Designing a nanobody against a winged helix-turn-helix protein

The target was a winged helix-turn-helix domain-containing protein from Burkholderiaceae: MTQTQVLLKHLRKAGSITQREALLDHGVQSLTRRITELRDAGFNIHSSMRAHPVTGQRYCRYILGTPEKL

The starting nanobody, numbered sequentially along its chain, was: EVQLVESGGGLVQTGGSLRLSCTASGSTSRVGGMGWYRQVPGTQYELVAGIASSGIAVYEDSVKGRFTISRDNAKNTLYLQMNSLKPEDTGMYYCAGRDSGARLLSWGQGTQVTVSS

Here is the predicted structure of the unmutated complex.
């Protein structure tokens, strides 16, 4: 199972993912490249920029959206 | 402008196989990733399998291990090999193409797949 397929399975179950979750849960180091592959393949994935409430560090949460209509 | 034409659908028994084809014409250099969608009339479209411009294939869980997406760039043709077909695979299958920004460019008229028990 490719890293991209692993992340799709995560997104189907959890609805979203961050780089930290991808690394810690799945050992995936380059989430942005996997997200690009999923978008190219036809999955509707949104980026939500967030800030950590304690550290202020910015991060992206990627959210699986509803299927794009044809 | 990009045109997509699907073919290869038909009636098949449970456990059977079909190979869908989708041929692209027109401004085909604009096409990056491609994918197959399916729909039972009156329901939402479901992305069955996609292939990124990099060549990485991705599958819906319900078809993983049974379906194989592939692409012949020289022929501008996308394929879906469907094995171990089940009645729940019945639907209209559409080919879709996307540009380098993953924006939907075009989709075909569809090809019907019917799997009988």
């Amino acid at each position: 199972m490719t890293q991209t397929q692993v992340l799709l399975k995560h997104l189907r179950k959890a609805g979203s993912i961050t780089q930290r979750e991808a690394l810690l849960d799945h050992g995936v180091q380059s989430l942005t490249r996997r997200i690009t592959e999923l978008r190219d393949a036809g999955f509707n994935i949104h980026s939500s920029m967030r800030a950590h409430p304690v550290t202020g560090q910015r991060y992206c949460r990627y959210i699986l959206g509803t299927p794009e209509k044809l | 402008e990009v045109q997509l034409v699907e073919s290869g659908g038909g009636l098949v028994q449970t456990g059977g196989s079909l190979r869908l084809s989708c041929t692209a014409s027109g401004s085909t250099s604009r096409v990056g990733g491609m994918g197959w969608y399916r729909q039972v009339p009156g329901t939402q479209y479901e992305l069955v399998a996609g292939i990124a411009s990099s060549g990485i294939a991705v599958y819906e869980d319900s078809v993983k291990g049974r379906f194989t997406i592939s692409r012949d760039n020289a022929k501008n043709t996308l394929y879906l090999q469907m094995n171990s077909l089940k009645p729940e695979d019945t639907g209209m299958y559409y080919c879709a193409g996307r540009d380098s920004g993953a924006r939907l460019l075009s989709w075909g008229q569809g090809t019907q797949v019917t799997v009988s028990s």

All structures and binding outcomes here were computed from models of the complex, and none was measured.

The first candidate carried four substitutions in the nanobody: glycine 50 to serine, isoleucine 51 to valine, serine 100 to aspartate and leucine 104 to aspartate. Grafting them onto the starting design greatly loosened its predicted grip, and no reliable binding arrangement emerged. Leu104 in CDR3 had rested against the target's Glu68 and Leu70, while Ser100 had grazed its Asp40. Both new aspartates may have met like charges, although no single substitution could be blamed.

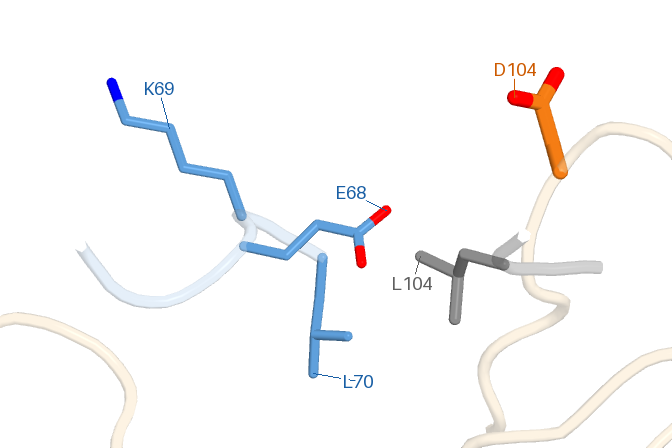
Leucine 104 to aspartate, laid onto the earlier pose near target Glu68, Lys69 and Leu70, with the old side chain gray, the new one orange and the target's residues blue. Here and below, any dashes link polar atoms that lie close in one sampled model; the text goes by what most predictions agree on, which may be fewer bonds.

The next candidate changed glycine 50 to tyrosine, serine 54 to alanine, tyrosine 59 to phenylalanine and alanine 96 to proline. The computed verdict was severe impairment, with no trustworthy complex. Gly50 in CDR2 had lain just beside the target's Ala41, where a ring might not fit, and proline could have distorted the base of CDR3. Tyr59 had bonded to the target's Gln5 through its backbone, which phenylalanine could also supply.

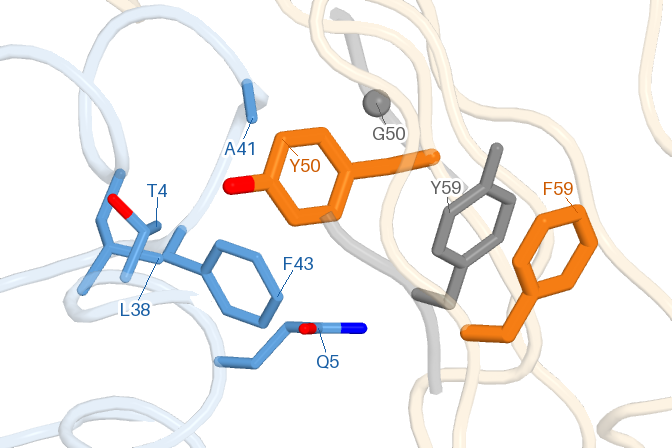
Glycine 50 to tyrosine and tyrosine 59 to phenylalanine, with target Gln5, Ala41 and Phe43.

With isoleucine 56 changed to aspartate, affinity in silico declined relative to the starting design. Ile56 in CDR2 had leaned on the target's Thr4 and Glu37. Aspartate touched the target's Thr2 instead and placed a negative charge near Glu37, so repulsion was a plausible cause. The binder's Val58 also lost contact with the target's Leu38 and Ala41, and a new salt bridge from binder Asp61 to target Arg12 evidently did not compensate.

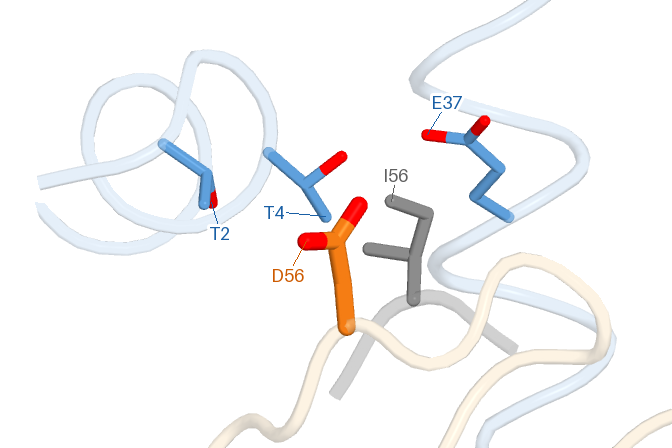
Isoleucine 56 to aspartate, with target Thr2, Thr4 and Glu37.

Another candidate combined glycine 33 to serine, isoleucine 51 to phenylalanine, alanine 52 to valine and valine 58 to aspartate. It was expected to bind far more weakly than the starting design and could not be placed with confidence. In CDR2, Val58 had nestled among the target's Leu8, Leu38, Ala41 and Phe43, and Ala52 had sat against its Glu37 and Asp40. Burying a charge in that hydrophobic patch would be costly, but the other substitutions may also have contributed.

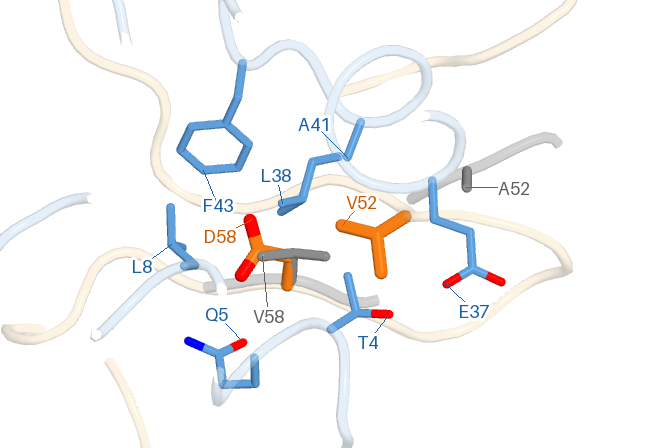
Valine 58 to aspartate and alanine 52 to valine, laid onto the earlier pose with target Leu8, Glu37, Leu38, Ala41 and Phe43.

Changing glycine 33 to arginine together with serine 100 to leucine was predicted to be highly detrimental. Both original residues had only brushed the target's Asp40, and the variant gave no dependable structure with the target. Arginine might seem a natural partner for aspartate, but a salt bridge needs room and suitable geometry. Crowding was possible, though such faint contacts did not explain the result.

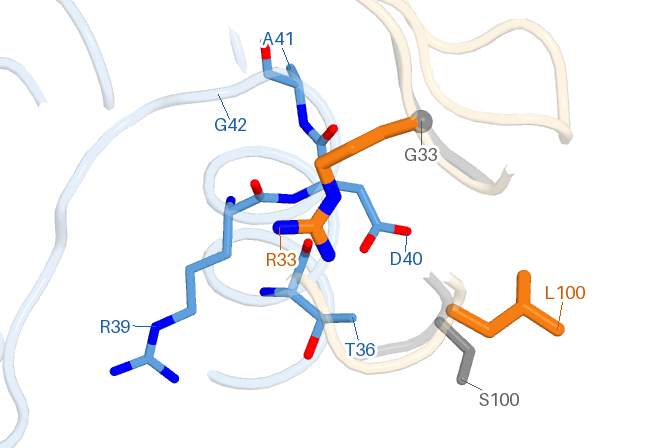
Glycine 33 to arginine and serine 100 to leucine, laid onto the earlier pose with target Arg39, Asp40 and Ala41.

Grafting tyrosine 59 to isoleucine and arginine 98 to tryptophan onto the starting design sharply weakened its modelled hold, leaving its position uncertain. Arg98 in CDR3 had lain against the target's Gly42 and formed a salt bridge with its Glu68. Tryptophan is bulky and uncharged and could not replace that pairing, although its effect was not separated from that of Ile59.

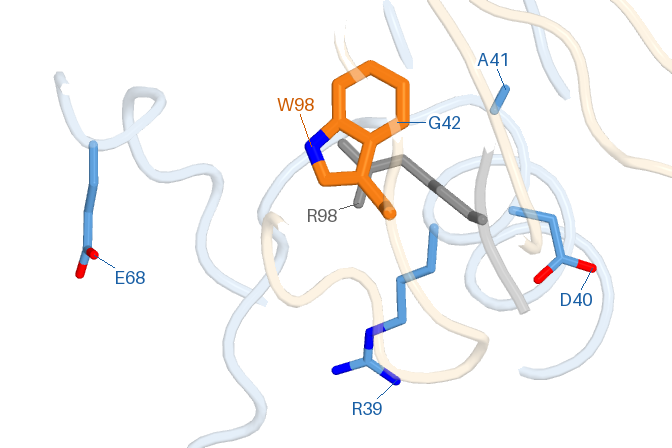
Arginine 98 to tryptophan, with target Gly42 and Glu68.

When valine 58 to proline and serine 100 to arginine were introduced, the predicted verdict was essentially no change. Pro58 no longer reached the target's Leu8 but still met Leu38, Ala41 and Phe43, suggesting that another compact nonpolar residue could serve there. Arg100 found no lasting partner, while the backbone of binder Gly33 gained a hydrogen bond to target Asp40. The starting design remained the best design so far.

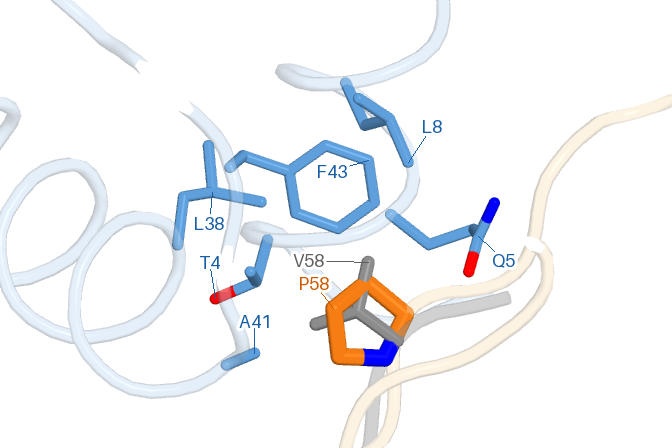
Valine 58 to proline, with target Leu8, Leu38, Ala41 and Phe43.

For alanine 52 to valine alone, computed affinity fell far below that of the starting design. Alanine had fitted against the target's Glu37 and Asp40, whereas the valine variant had no convincing bound arrangement. The space probably could not take a branched side chain. This substitution might also have been enough to spoil the earlier candidate that contained it.

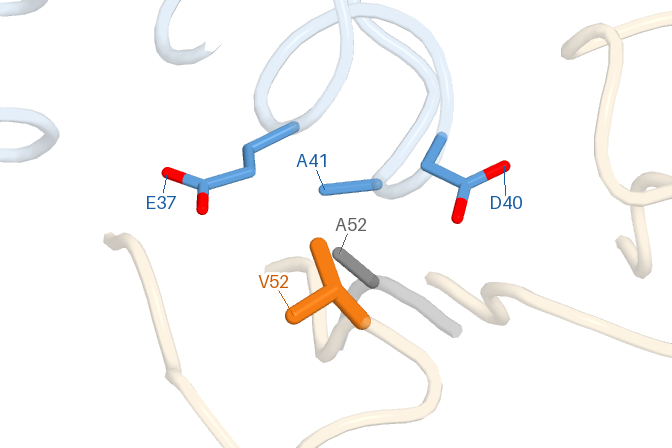
Alanine 52 to valine, with target Glu37, Asp40 and Ala41.

The isoleucine 56 to valine candidate was expected to bind more tightly than the starting design. Valine touched the same target residues, Thr4 and Glu37, so the contacts did not explain the gain. Perhaps the shorter side chain fitted more comfortably while avoiding the charge that aspartate had brought. Val56 was carried forward in the new best design so far.

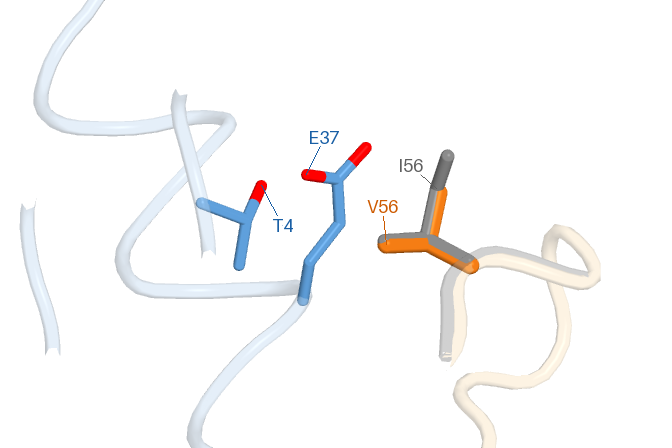
Isoleucine 56 to valine, with target Thr4 and Glu37.

Valine 58 to serine was likely, by prediction, to be very harmful relative to the best design so far. No credible complex was found once this small polar residue replaced the valine facing the target's Leu8, Leu38, Ala41 and Phe43. Considered alongside the tolerated proline, this suggested that the patch needed nonpolar cover.

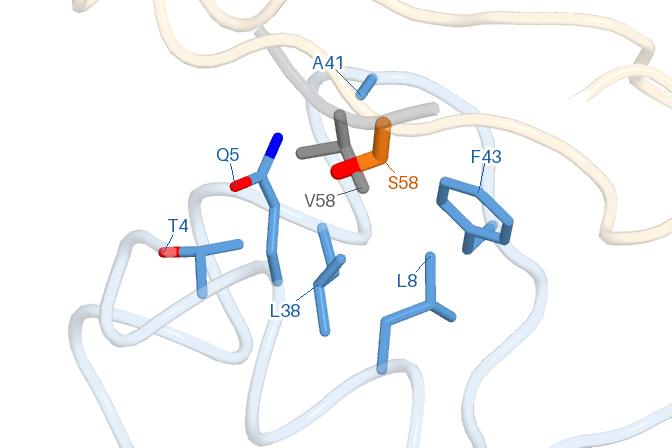
Valine 58 to serine, with target Leu8, Leu38, Ala41 and Phe43.

Grafting on isoleucine 51 to phenylalanine, valine 56 to aspartate, arginine 98 to glycine and alanine 102 to leucine greatly loosened the predicted grip. The binder could not be positioned reliably. Glycine removed the side chain that had paired with the target's Glu68, and aspartate at 56 had already been unfavorable alone. Little could be concluded about Phe51, or about Leu102, which replaced an alanine touching the target's Arg39.

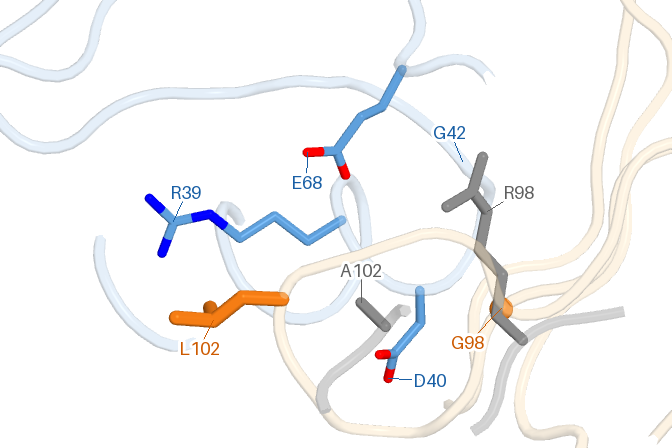
Arginine 98 to glycine and alanine 102 to leucine, with target Arg39, Gly42 and Glu68.

With serine 100 changed to glutamine, the computed verdict was about the same binding, and the substitution was not kept. Serine had scarcely met the target's Asp40, and glutamine made no persistent contact. As with arginine earlier, this CDR3 position seemed to contribute little.

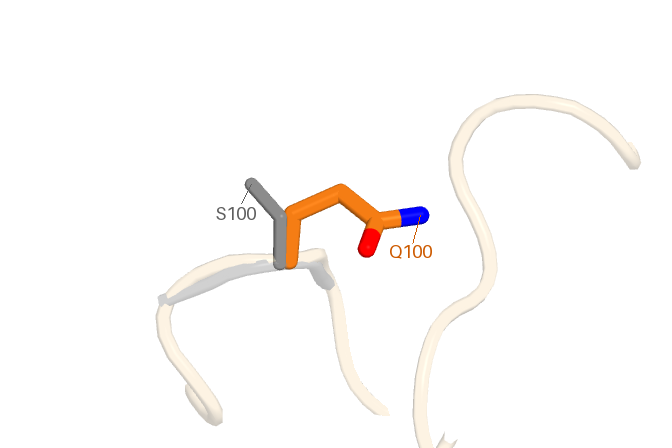
Serine 100 to glutamine, with no target residue close enough to be drawn.

For serine 54 to asparagine with alanine 102 to tyrosine, affinity in silico improved over the best design so far. Ser54 in CDR2 had only skimmed the target's Glu37, whereas Asn54 lay against it and formed a hydrogen bond, as an amide readily does with a carboxylate. Tyr102 in CDR3 kept the contact with target Arg39 and extended it to Asp40. Either could have helped, and both were carried forward.

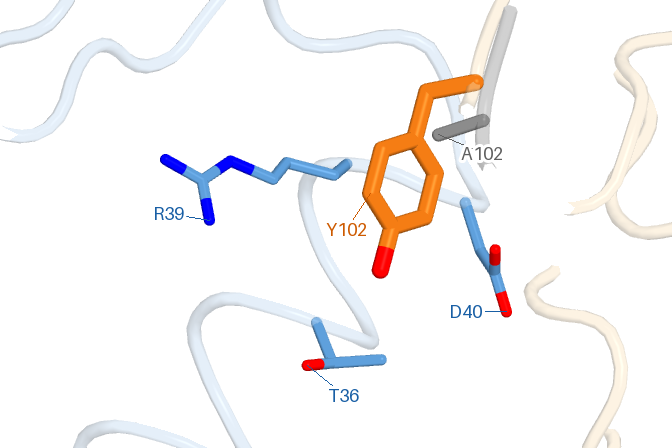
Alanine 102 to tyrosine, with target Thr36, Arg39 and Asp40.

The following candidate changed glycine 32 to asparagine, methionine 34 to isoleucine, tyrosine 59 to phenylalanine and tyrosine 102 to histidine. One would expect it to bind more tightly than the best design so far. Asn32 in CDR1 made a hydrogen bond to target Asp40 where glycine had made no steady contact. His102 still lay against target Arg39 and Asp40 and also bonded to the latter. Ile34 stayed marginal, Phe59 kept the backbone bond to target Gln5, and binder Val56 lost contact with target Thr4. The added bonds offered a plausible explanation, though none was tested alone, and all four substitutions were kept.

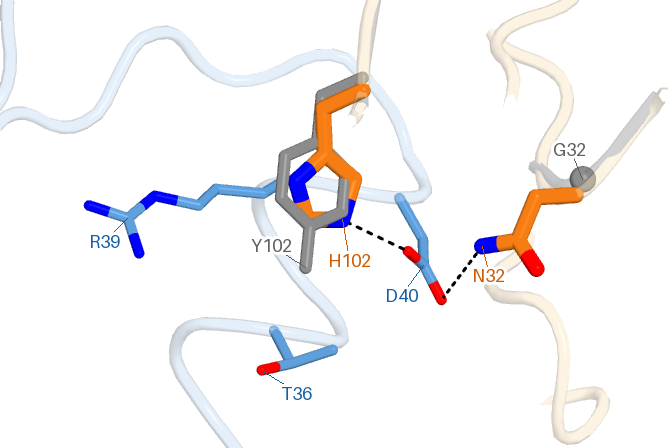
Tyrosine 102 to histidine and glycine 32 to asparagine, with target Thr36, Arg39 and Asp40.

Together, glycine 35 to serine, valine 56 to proline, histidine 102 to asparagine and leucine 104 to asparagine were predicted to be strongly detrimental. Asn102 touched the target's Arg39 but not Asp40, and the binder's Asn32 and Ser53 also lost their bonds to Asp40. Asn104 gave up target Leu70 for a hydrogen bond with Glu68. Pro56 still met target Glu37, and Ser35 made only faint contacts. New bonds from binder Arg98 to target Gly42 and Asn44 apparently could not offset the losses.

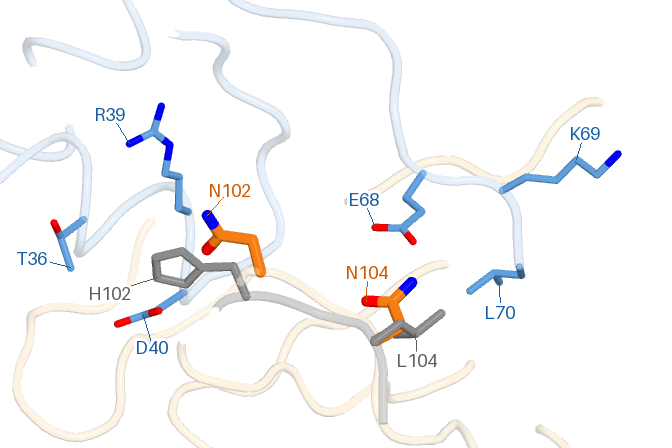
Histidine 102 to asparagine and leucine 104 to asparagine, with target Arg39, Asp40, Glu68 and Leu70.

Grafting asparagine 32 to isoleucine, asparagine 54 to serine, valine 56 to isoleucine and histidine 102 to glycine onto the best design so far greatly weakened its modelled hold. Ile32 could not hydrogen bond to target Asp40, and Gly102 lost hold of both Arg39 and Asp40. Ser54 still bonded to target Glu37 but lay against it less, while Ile56 regained target Thr4. The losses around Asp40 again seemed a likely cause, although the other two substitutions also undid earlier choices.

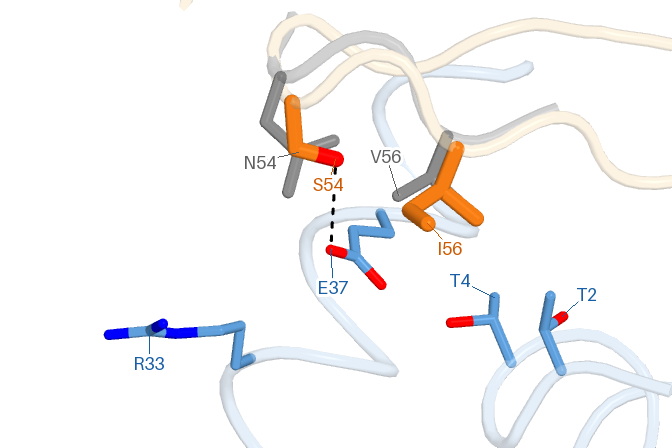
Valine 56 to isoleucine and asparagine 54 to serine, with target Thr4 and Glu37.

When glycine 35 to asparagine, glycine 50 to tryptophan, valine 58 to isoleucine and arginine 98 to serine were introduced, the predicted verdict was severe impairment. No well-defined complex resulted. Both glycines had lain beside the target's Ala41, where larger residues might clash, and serine could not keep the salt bridge to target Glu68. The effect of the conservative change at 58 could not be separated from these.

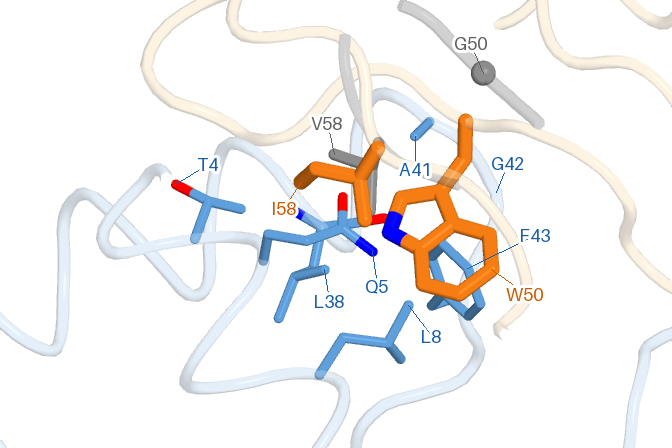
Valine 58 to isoleucine and glycine 50 to tryptophan, laid onto the earlier pose with target Leu38, Ala41 and Phe43.

The best design overall carried Asn32, Ile34, Asn54, Val56, Phe59 and His102. It was predicted to bind far better than the starting nanobody, with a confidently modelled interface.

Its sequence was: EVQLVESGGGLVQTGGSLRLSCTASGSTSRVNGIGWYRQVPGTQYELVAGIASNGVAVFEDSVKGRFTISRDNAKNTLYLQMNSLKPEDTGMYYCAGRDSGHRLLSWGQGTQVTVSS

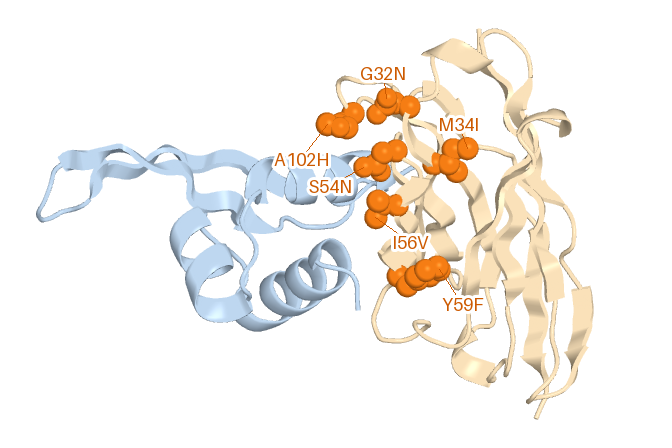
The final complex, with the target pale blue, the binder pale orange and the side chains that differ from the start as orange spheres.

Against this target, the predictions favored hydrogen bond donors facing the acidic residues of its helix, with binder Asn32, Ser53 and His102 at Asp40, and binder Asn54 at Glu37. Nearby they favored a very small side chain at binder position 52 and valine at 56. The target's Leu38, Ala41 and Phe43 called for a compact nonpolar residue at 58, with binder Leu47 also covering Phe43. The target's Leu70 was met by binder Tyr37, Tyr45, Tyr94, Leu104 and Trp107, and salt bridges joined binder Arg98 to target Glu68 and binder Glu60 to target Arg12, though these were never tested singly.

The predictions most clearly disfavored valine at binder position 52, aspartate at 56 and serine at 58. On weaker evidence from combined substitutions, they also argued against enlarging the binder's Gly33, Gly35 or Gly50, replacing its Arg98, making position 104 polar, or giving up the hydrogen bonds to the target's Asp40.